Substitutions in an antibody Fv modelled against a HicA family toxin

The target is an addiction module toxin of the HicA family, with the sequence: MSIVPMVKPKELIKVLLKAGFKIIRQTGSHVRLERQFDRSIRVTVPIHNNDLPRRLLMDILKQAGLTVEKLKELL

The starting Fv, numbered sequentially along each chain, is: VH: QITLKESGPTLVKPTQTLTLTCTFSGFSIATSPYIGSWIRQPPGKALEWLALILIFDLKSNNPSLKSRLTVTKDTSKNQVVLTMTNMDPVDTATYYCARLLWDNSLDYWGQGTLVTVSS VL: DIQMTQSPSSLSTSVGDRVTITCRASQGVYAFLAWYQQKPGKAPKLLIYEASSLQSGVASRFSGSGSGTDFTFTISSLQPEDVATYFCQQGLYLQWTFGQGTKLEIK

Predicted complex (target, then binder):
Amino acid sequence: MSIVPMVKPKELIKVLLKAGFKIIRQTGSHVRLERQFDRSIRVTVPIHNNDLPRRLLMDILKQAGLTVEKLKELL
Amino acid sequence: QITLKESGPTLVKPTQTLTLTCTFSGFSIATSPYIGSWIRQPPGKALEWLALILIFDLKSNNPSLKSRLTVTKDTSKNQVVLTMTNMDPVDTATYYCARLLWDNSLDYWGQGTLVTVSS
Amino acid sequence: DIQMTQSPSSLSTSVGDRVTITCRASQGVYAFLAWYQQKPGKAPKLLIYEASSLQSGVASRFSGSGSGTDFTFTISSLQPEDVATYFCQQGLYLQWTFGQGTKLEIK
């Protein structure tokens, strides 16, 4: 059974860094990350302490090219 | 001009807690997603990464020292602080702070402070 | 934990010679790799970031290449002021390591 974990913004940012992303900038309450050397692969993560809504988490994973399995591995 | 300066004790006794402060000048840690890192170098030996702090107090410690290290920031003072517990003579080293860039490199370093751990 | 192995540990060569230093990572680090120069009694100085990008104010005789696990640092024509110890550093995500260093001397 593939259960999508509850993930906080800080945890997701750490996962993205492990997956070869770099933080480009912070804009107010959001952080922009891009894949190293590939600006077309980019994501924006809100910077609140609450768990990310599942739909938003899944959208970010899709934009990053990450599966739920990879997310669980890098957590 | 960007400069960093380490401050704190230069002599501590075994089992004591070391607290070092890194003060940034010419660069605001409040406006950057990347802030800083602590590195040490025992005399005549290689550099060893200790800890880092990023935006939103996102932190990482060297796993071999994890429970001994605490890193915090004070953006109002433009400072990053390292606390290291249970000091031992093997921890004698020059301690550096350095500014962290977006590619995870360290472009500006403090001059370093030698901390001697001895009875 | 990602280990960085530098080669050689020390090197003695002549002014004008080409110098090559390598770092090998125990697992892939993409291009999150930096090179530093450290002179005795001084803090390290960043020379190369992101494996191959020259830091501002650094002489063009310094260069870097590689990605993944194998990285090379080059001084195209050694100058007397380049006598120093050189370190690589992997910067993948939030657990970093340095190479053990390469001491460079002039004959």
């Amino acid at each position: 059974m593939s259960i999508v974990p509850m993930v906080k913004p800080k945890e997701l940012i750490k996962v993205l860094l492990k997956a070869g992303f770099k933080i480009i900038r912070q804009t107010g309450s959001h952080v922009r990350l891009e894949r190293q050397f590939d600006r077309s692969i980019r994501v924006t993560v809100p910077i609140h302490n609450n768990d990310l809504p599942r739909r938003l988490l899944m959208d970010i994973l899709k934009q990053a090219g990450l599966t739920v399995e990879k997310l669980k591995e890098l957590l | 001009q960007i400069t960093l300066k380490e401050s704190g004790p230069t002599l501590v006794k075994p089992t004591q807690t070391l607290t070092l402060t890194c003060t940034f000048s010419g660069f605001s840690i409040a406006t950057s997603p990347y802030i800083g890192s602590w590195i040490r170098q025992p005399p005549g030996k290689a550099l060893e990464w200790l800890a880092l702090i990023l935006i939103f107090d996102l932190k990482s410690n060297n796993p071999s020292l994890k429970s001994r290290l605490t890193v915090t920031k004070d953006t109002s003072k433009n400072q990053v602080v390292l606390t290291m517990t249970n000091m031992d003579p093997v921890d004698t080293a020059t301690y550096y702070c350095a500014r962290l860039l977006w590619d995870n490199s360290l472009d500006y370093w403090g001059q370093g402070t030698l901390v001697t751990v001895s009875s | 934990d990602i280990q960085m192995t530098q080669s050689p540990s020390s090197l003695s060569t002549s002014v004008g010679d080409r110098v090559t230093i390598t770092c090998r990572a125990s697992q892939g680090v993409y291009a999150f790799l930096a090179w530093y120069q450290q002179k005795p009694g001084k803090a390290p100085k960043l020379l190369i970031y992101e494996a191959s990008s020259l830091q501002s104010g650094v002489a063009s005789r310094f260069s870097g290449s590689g990605s993944g696990t194998d990285f090379t640092f080059t001084i195209s024509s050694l100058q007397p002021e380049d006598v120093a110890t050189y370190f690589c550093q992997q910067g993948l995500y939030l657990q970093w390591t340095f190479g053990q260093g390469t001491k460079l001397e002039i004959k």

All structures and changes in binding are computed predictions, not measurements.

The first step combines VL p.Ala31Thr and p.Glu50Trp. Both original residues touch target Phe37 and hydrogen-bond to target Gln36, Ala31 through its backbone, and Glu50 also forms a salt bridge with target Lys22. The pair is predicted to diminish binding greatly. No reliable pose emerges, but the larger side chains may crowd this polar patch.

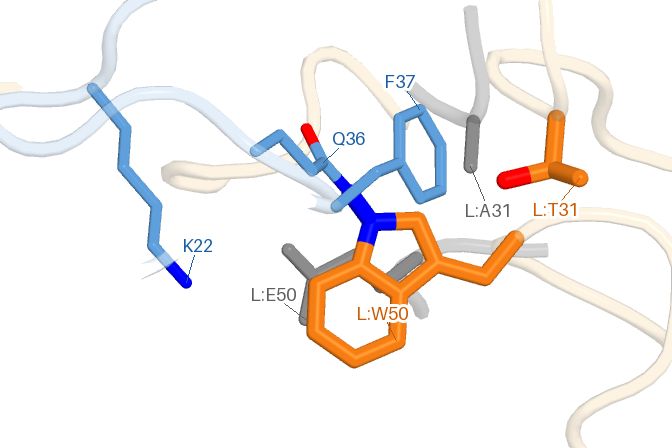
VL p.Ala31Thr and p.Glu50Trp beside target Lys22, Gln36 and Phe37, with old side chains gray, new ones orange and target residues blue. Each close-up shows one of several predicted models, with close polar atoms joined by dashes; the description keeps to bonds found in a majority of the models.

Next come VL p.Tyr30Val and p.Phe32His. Tyr30 rests on target Ala19 and Gly20, and Phe32 on target Gly20, Lys22 and Gln36. Predicted binding hardly changes, so the starting design remains the incumbent, the best so far. Both new residues meet target Phe37, and His32 hydrogen-bonds to target Gln36. These contacts, with gains at target Lys14 and Lys18, may offset the loss of the VL Ala31 hydrogen bond and VL Glu50 salt bridge.

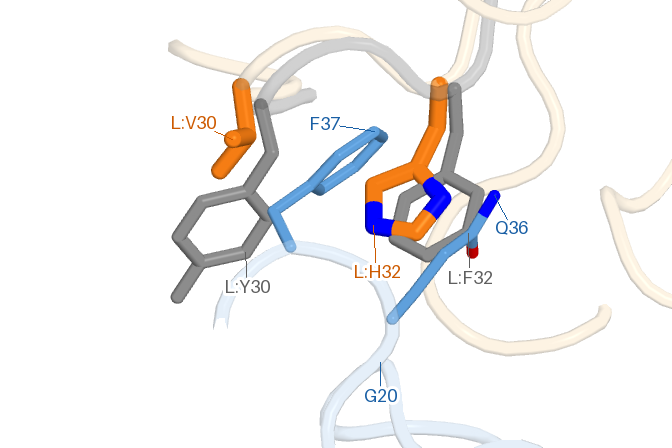
VL p.Tyr30Val and p.Phe32His near target Gly20, Gln36 and Phe37, with the old binder superposed on the new pose.

VH p.Asn104Gly replaces a CDR-H3 residue with no stable target contact. The substitution is predicted to be neutral and is not kept. Glycine likewise makes no lasting contact.

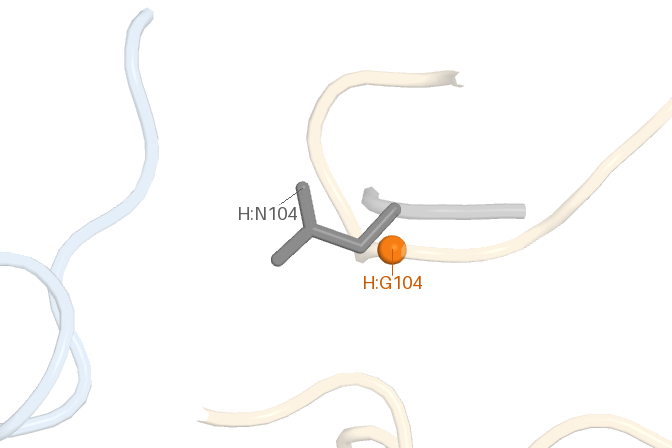
VH p.Asn104Gly, with no target residue close enough to draw.

In CDR-H2, VH p.Leu58Gln and p.Lys59Asp alter a leucine lying against target Ile13 and a lysine grazing target Lys14. This variant is predicted to bind worse. Its placement is uncertain, though making a hydrophobic contact polar is one plausible cost.

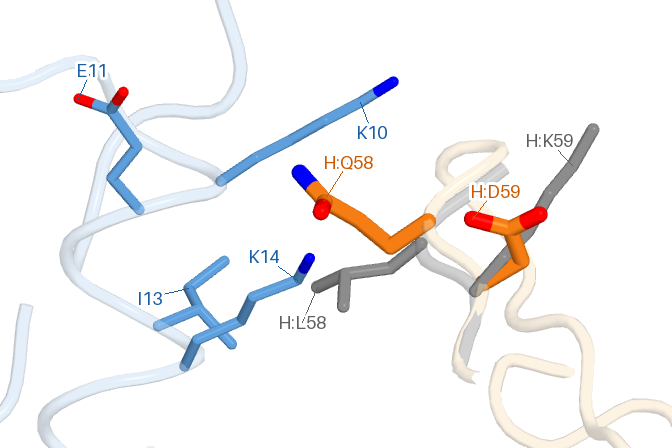
VH p.Leu58Gln and p.Lys59Asp, superposed on the earlier pose, near target Lys10, Glu11, Ile13 and Lys14.

The following step pairs VL p.Tyr30Phe, at the contact with target Ala19 and Gly20, with VL p.Tyr93Gly, which removes a CDR-L3 ring from target Leu17 and Lys18. Together they are predicted to boost binding greatly, and the variant becomes the incumbent. Phe30 keeps the same partners, while Gly93 only brushes its neighbours. Relief of crowding at VL 93 is possible, but this step cannot separate the substitutions.

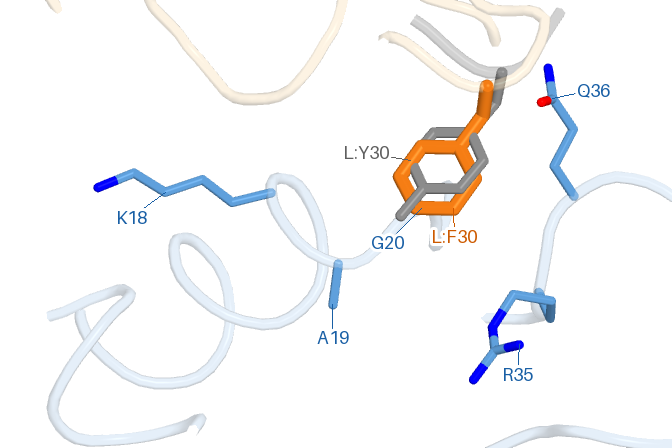
VL p.Tyr30Phe among target Lys18, Ala19, Gly20, Arg35 and Gln36.

VH p.Tyr34Glu is then tried with VL p.Leu94Ala. Tyr34 lies against target Ile23 and hydrogen-bonds to its backbone, while Leu94 covers target Lys14 and Leu17. Far worse binding is predicted. The model settles on no clear arrangement; both substitutions remove nonpolar surface, and either could be responsible.

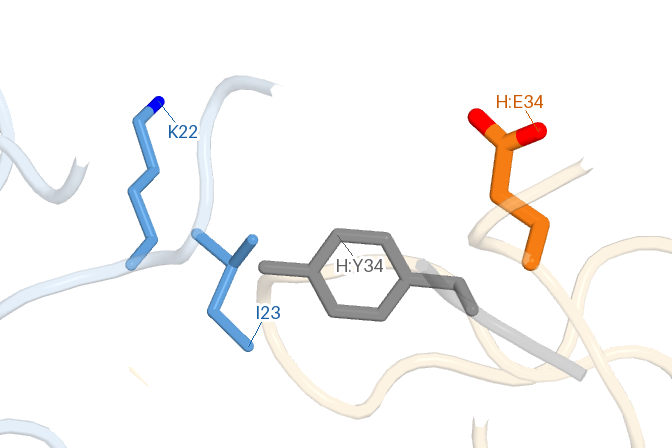
VH p.Tyr34Glu, superposed on the earlier pose, beside target Lys22 and Ile23.

In CDR-H3, VH p.Trp102Pro replaces an indole that leans on target Lys22. The variant is predicted to bind better and takes over as incumbent. Proline only skims target Lys22 and Ile23, so contacts do not explain the gain; its constrained backbone may steady the loop.

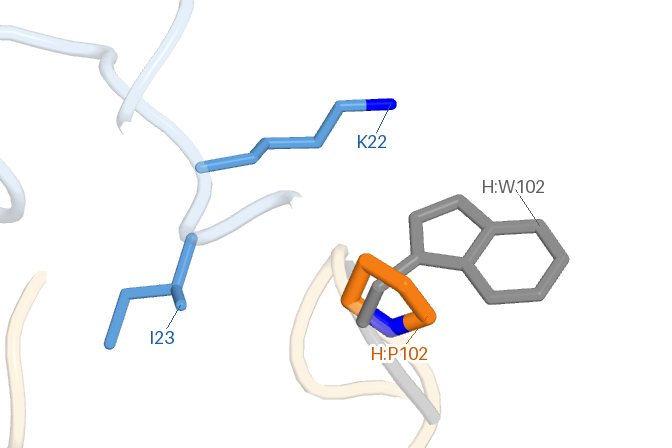
VH p.Trp102Pro beside target Lys22 and Ile23.

VL p.Gly93Trp puts a large ring where glycine lightly touches target Leu17 and Lys18. It is predicted to diminish binding sharply. Tryptophan does reach target Lys18, but accommodating such bulk against the helix probably costs more than the contact returns.

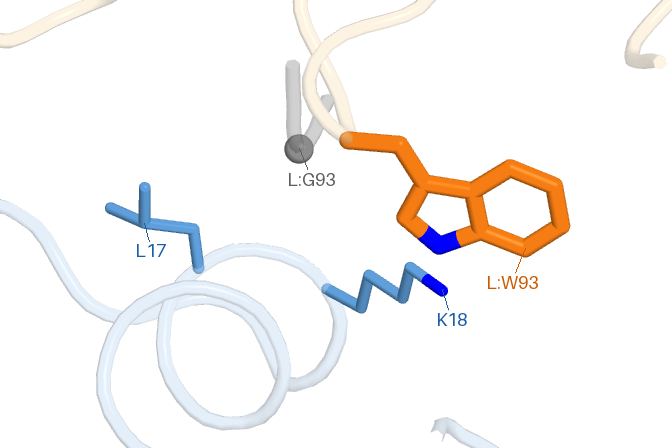
VL p.Gly93Trp beside target Leu17 and Lys18.

VH p.Ile55Ser changes a CDR-H2 residue that sits against target Gln26. Predicted binding stays level, and the incumbent stands. Serine hydrogen-bonds to that glutamine, VH Phe56 gains contact with target Ile13 and Ile23, and VH Asp57 adds a backbone hydrogen bond to target Lys10. These may simply compensate for the lost isoleucine packing.

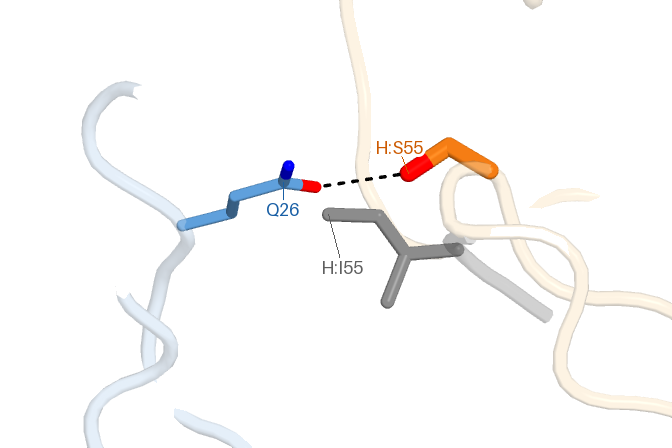
VH p.Ile55Ser beside target Gln26.

VH p.Asn104Gly recurs in the current incumbent, where the asparagine still lacks a steady target partner. No appreciable change in binding is predicted, and asparagine stays. Glycine finds no partner either, although VH Pro102 settles against target Lys22.

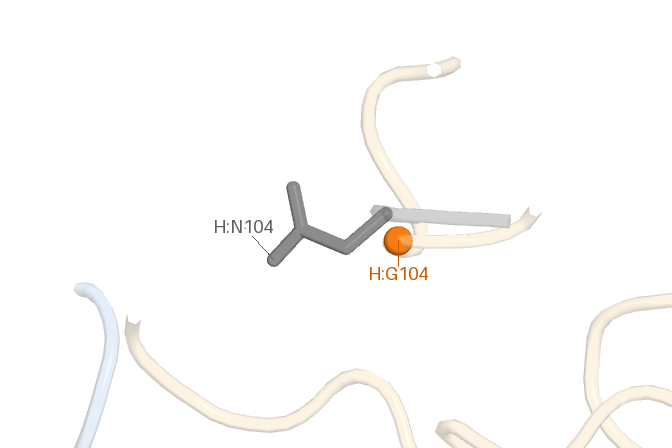
VH p.Asn104Gly, with no target residue within drawing range.

The next step joins VH p.Ser60Gly in CDR-H2 with VH p.Leu101Thr and p.Asn104Gly in CDR-H3, all at positions without persistent target contact. The combination is predicted to boost binding and becomes the incumbent. The new residues do not engage the target themselves, but VH Asp103 gains a salt bridge to target Lys22, and VL Glu50 now presses against target Gln36. An indirect effect on loop shape seems likely.

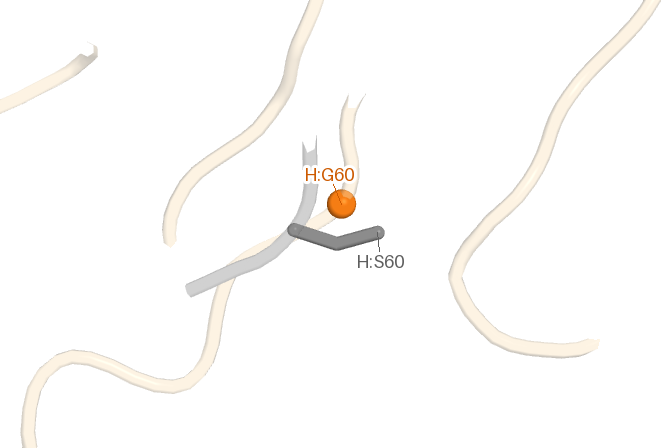
VH p.Ser60Gly, with no target residue near enough to show.

VL p.Gly93Ala adds a methyl group where glycine grazes target Leu17 and Lys18. The variant is predicted to bind about equally well, and glycine is retained. Alanine contacts both residues, which suggests room for a small side chain but little reward for it.

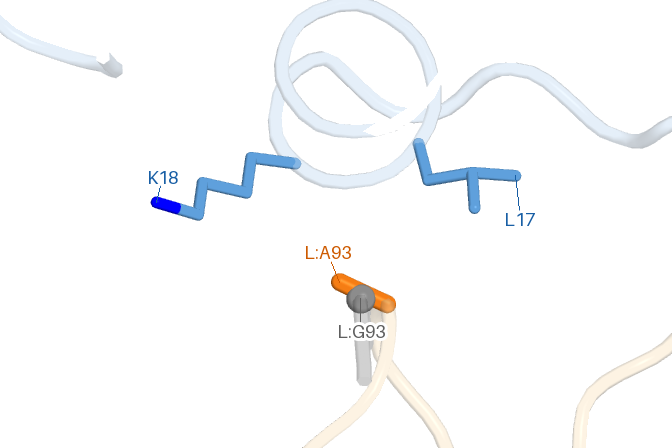
VL p.Gly93Ala beside target Leu17 and Lys18.

VH p.Tyr34Glu and p.Phe56Tyr are next combined with VL p.Leu92Phe. Tyr34 holds target Ile23, and Leu92 touches target Lys18. Phe56 nestles against target Gln26, Val31 and Ile47, with a backbone hydrogen bond to target Lys10. The set is predicted to diminish binding. Glu34 loses steady contact and Phe92 stays on target Lys18, while Tyr56 shifts toward target Pro9, Lys10 and Ile13, keeping Ile47 and hydrogen-bonding to the target His48 backbone. VH Pro33 and Ile55 change partners, and the VH Asp103 salt bridge disappears. The rearranged contacts apparently fail to replace the original fit.

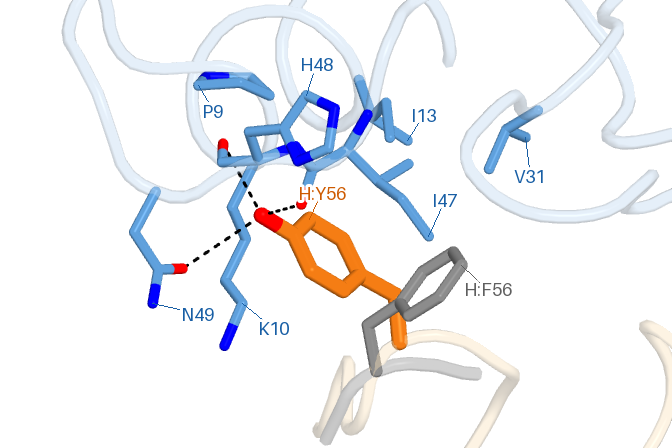
VH p.Phe56Tyr among target Pro9, Lys10, Ile13, Val31, Ile47 and His48.

VH p.Thr101Leu restores leucine where threonine has no stable target contact. Predicted binding is essentially unchanged, and threonine is kept. Leucine also stays clear, while the VH Asp103 salt bridge and the packing of VL Glu50 against target Gln36 both lapse. Those contacts therefore seem dispensable. The earlier gain may come from VH Gly60, alone or with Gly104, but no variant isolates it.

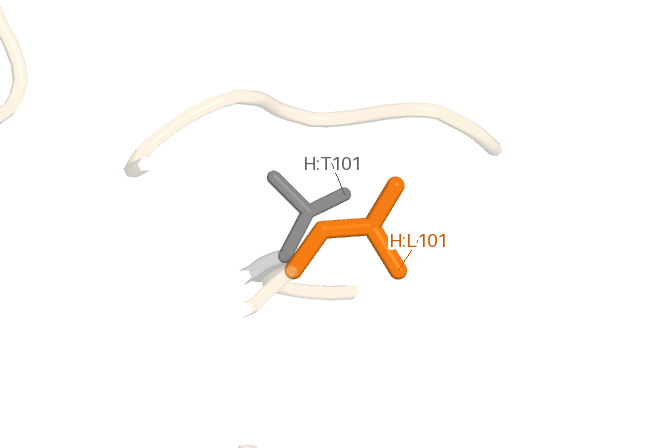
VH p.Thr101Leu, with no target residue close enough to appear.

Another step combines VH p.Phe56Glu with VL p.Ala31Thr and p.Gly93Val. Phe56 engages target Lys10, Gln26, Val31 and Ile47, Ala31 meets target Gln36 and Phe37, and Gly93 skims target Leu17 and Lys18. The variant is predicted to bind far worse. Without a dependable pose the cause is open: a charge on a largely hydrophobic patch could hurt, as could branched side chains at either small VL position.

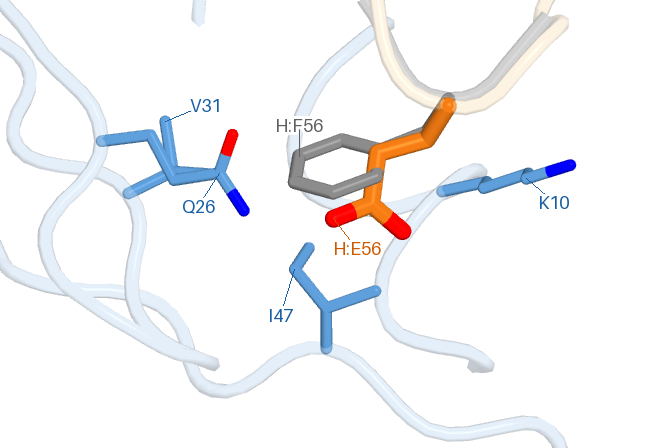
VH p.Phe56Glu, superposed on the earlier pose, near target Lys10, Gln26, Val31 and Ile47.

VL p.Phe30Tyr returns a hydroxyl to the ring lying over target Ala19 and Gly20. It is predicted to leave binding much the same, and the incumbent holds. Tyrosine keeps both contacts and adds a hydrogen bond to the target Ala19 backbone. Since the rings appear interchangeable here, the earlier paired gain probably comes mainly from VL p.Tyr93Gly.

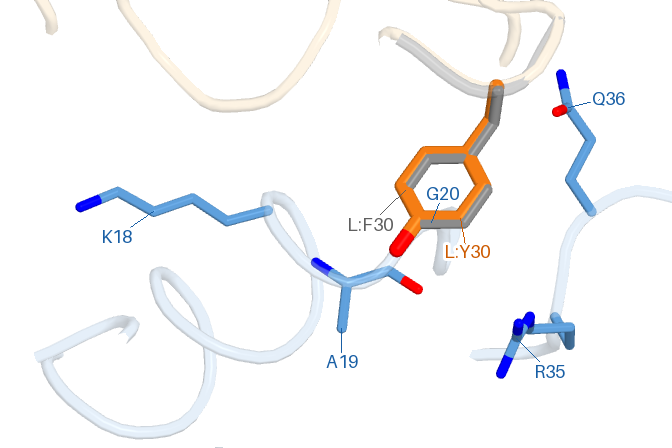
VL p.Phe30Tyr among target Lys18, Ala19, Gly20, Arg35 and Gln36.

The best design overall carries VH p.Ser60Gly, p.Leu101Thr, p.Trp102Pro and p.Asn104Gly with VL p.Tyr30Phe and p.Tyr93Gly. It is predicted to bind far better than the start, through a confidently modelled interface. Its sequence is: VH: QITLKESGPTLVKPTQTLTLTCTFSGFSIATSPYIGSWIRQPPGKALEWLALILIFDLKGNNPSLKSRLTVTKDTSKNQVVLTMTNMDPVDTATYYCARLTPDGSLDYWGQGTLVTVSS VL: DIQMTQSPSSLSTSVGDRVTITCRASQGVFAFLAWYQQKPGKAPKLLIYEASSLQSGVASRFSGSGSGTDFTFTISSLQPEDVATYFCQQGLGLQWTFGQGTKLEIK

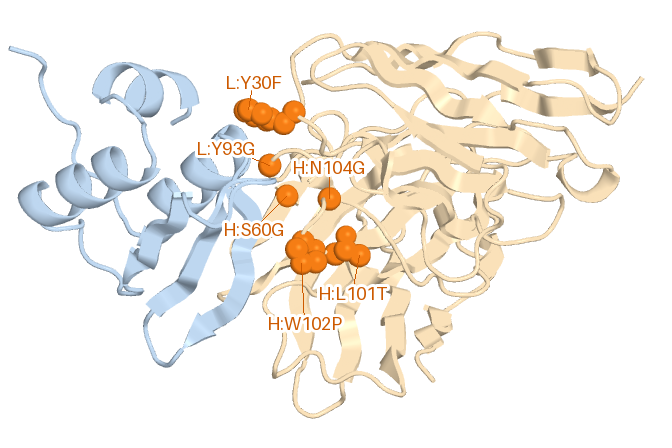
The final complex, with the target pale blue, the binder pale orange and side chains that differ from the start as orange spheres.

Against this target, the predictions favor aromatic residues on the strands, with VH Tyr34 at target Ile23 and VH Phe56 at target Gln26, Val31 and nearby Ile47. They favor leucines at VH 58 and VL 94 along the target helix from Lys10 to Leu17. Around target Lys22, Gln36 and Phe37, a small VL 31 and an acidic VL 50 fit well, although either salt bridge to Lys22 can lapse without evident cost. Acidic residues at VH 34 and 56, polar or shortened replacements for the leucines, and added bulk at VL 31 and 50 appear best avoided, though all this evidence comes from combined substitutions.

The clearest predicted preferences are for proline over tryptophan at VH 102 and for glycine or alanine over a large aromatic residue at VL 93, facing target Leu17 and Lys18. Phenylalanine and tyrosine serve equally at VL 30. Overall, the predictions favor keeping the hydrophobic contacts and trimming bulk at VL 93 and VH 102 over adding hydrogen bonds.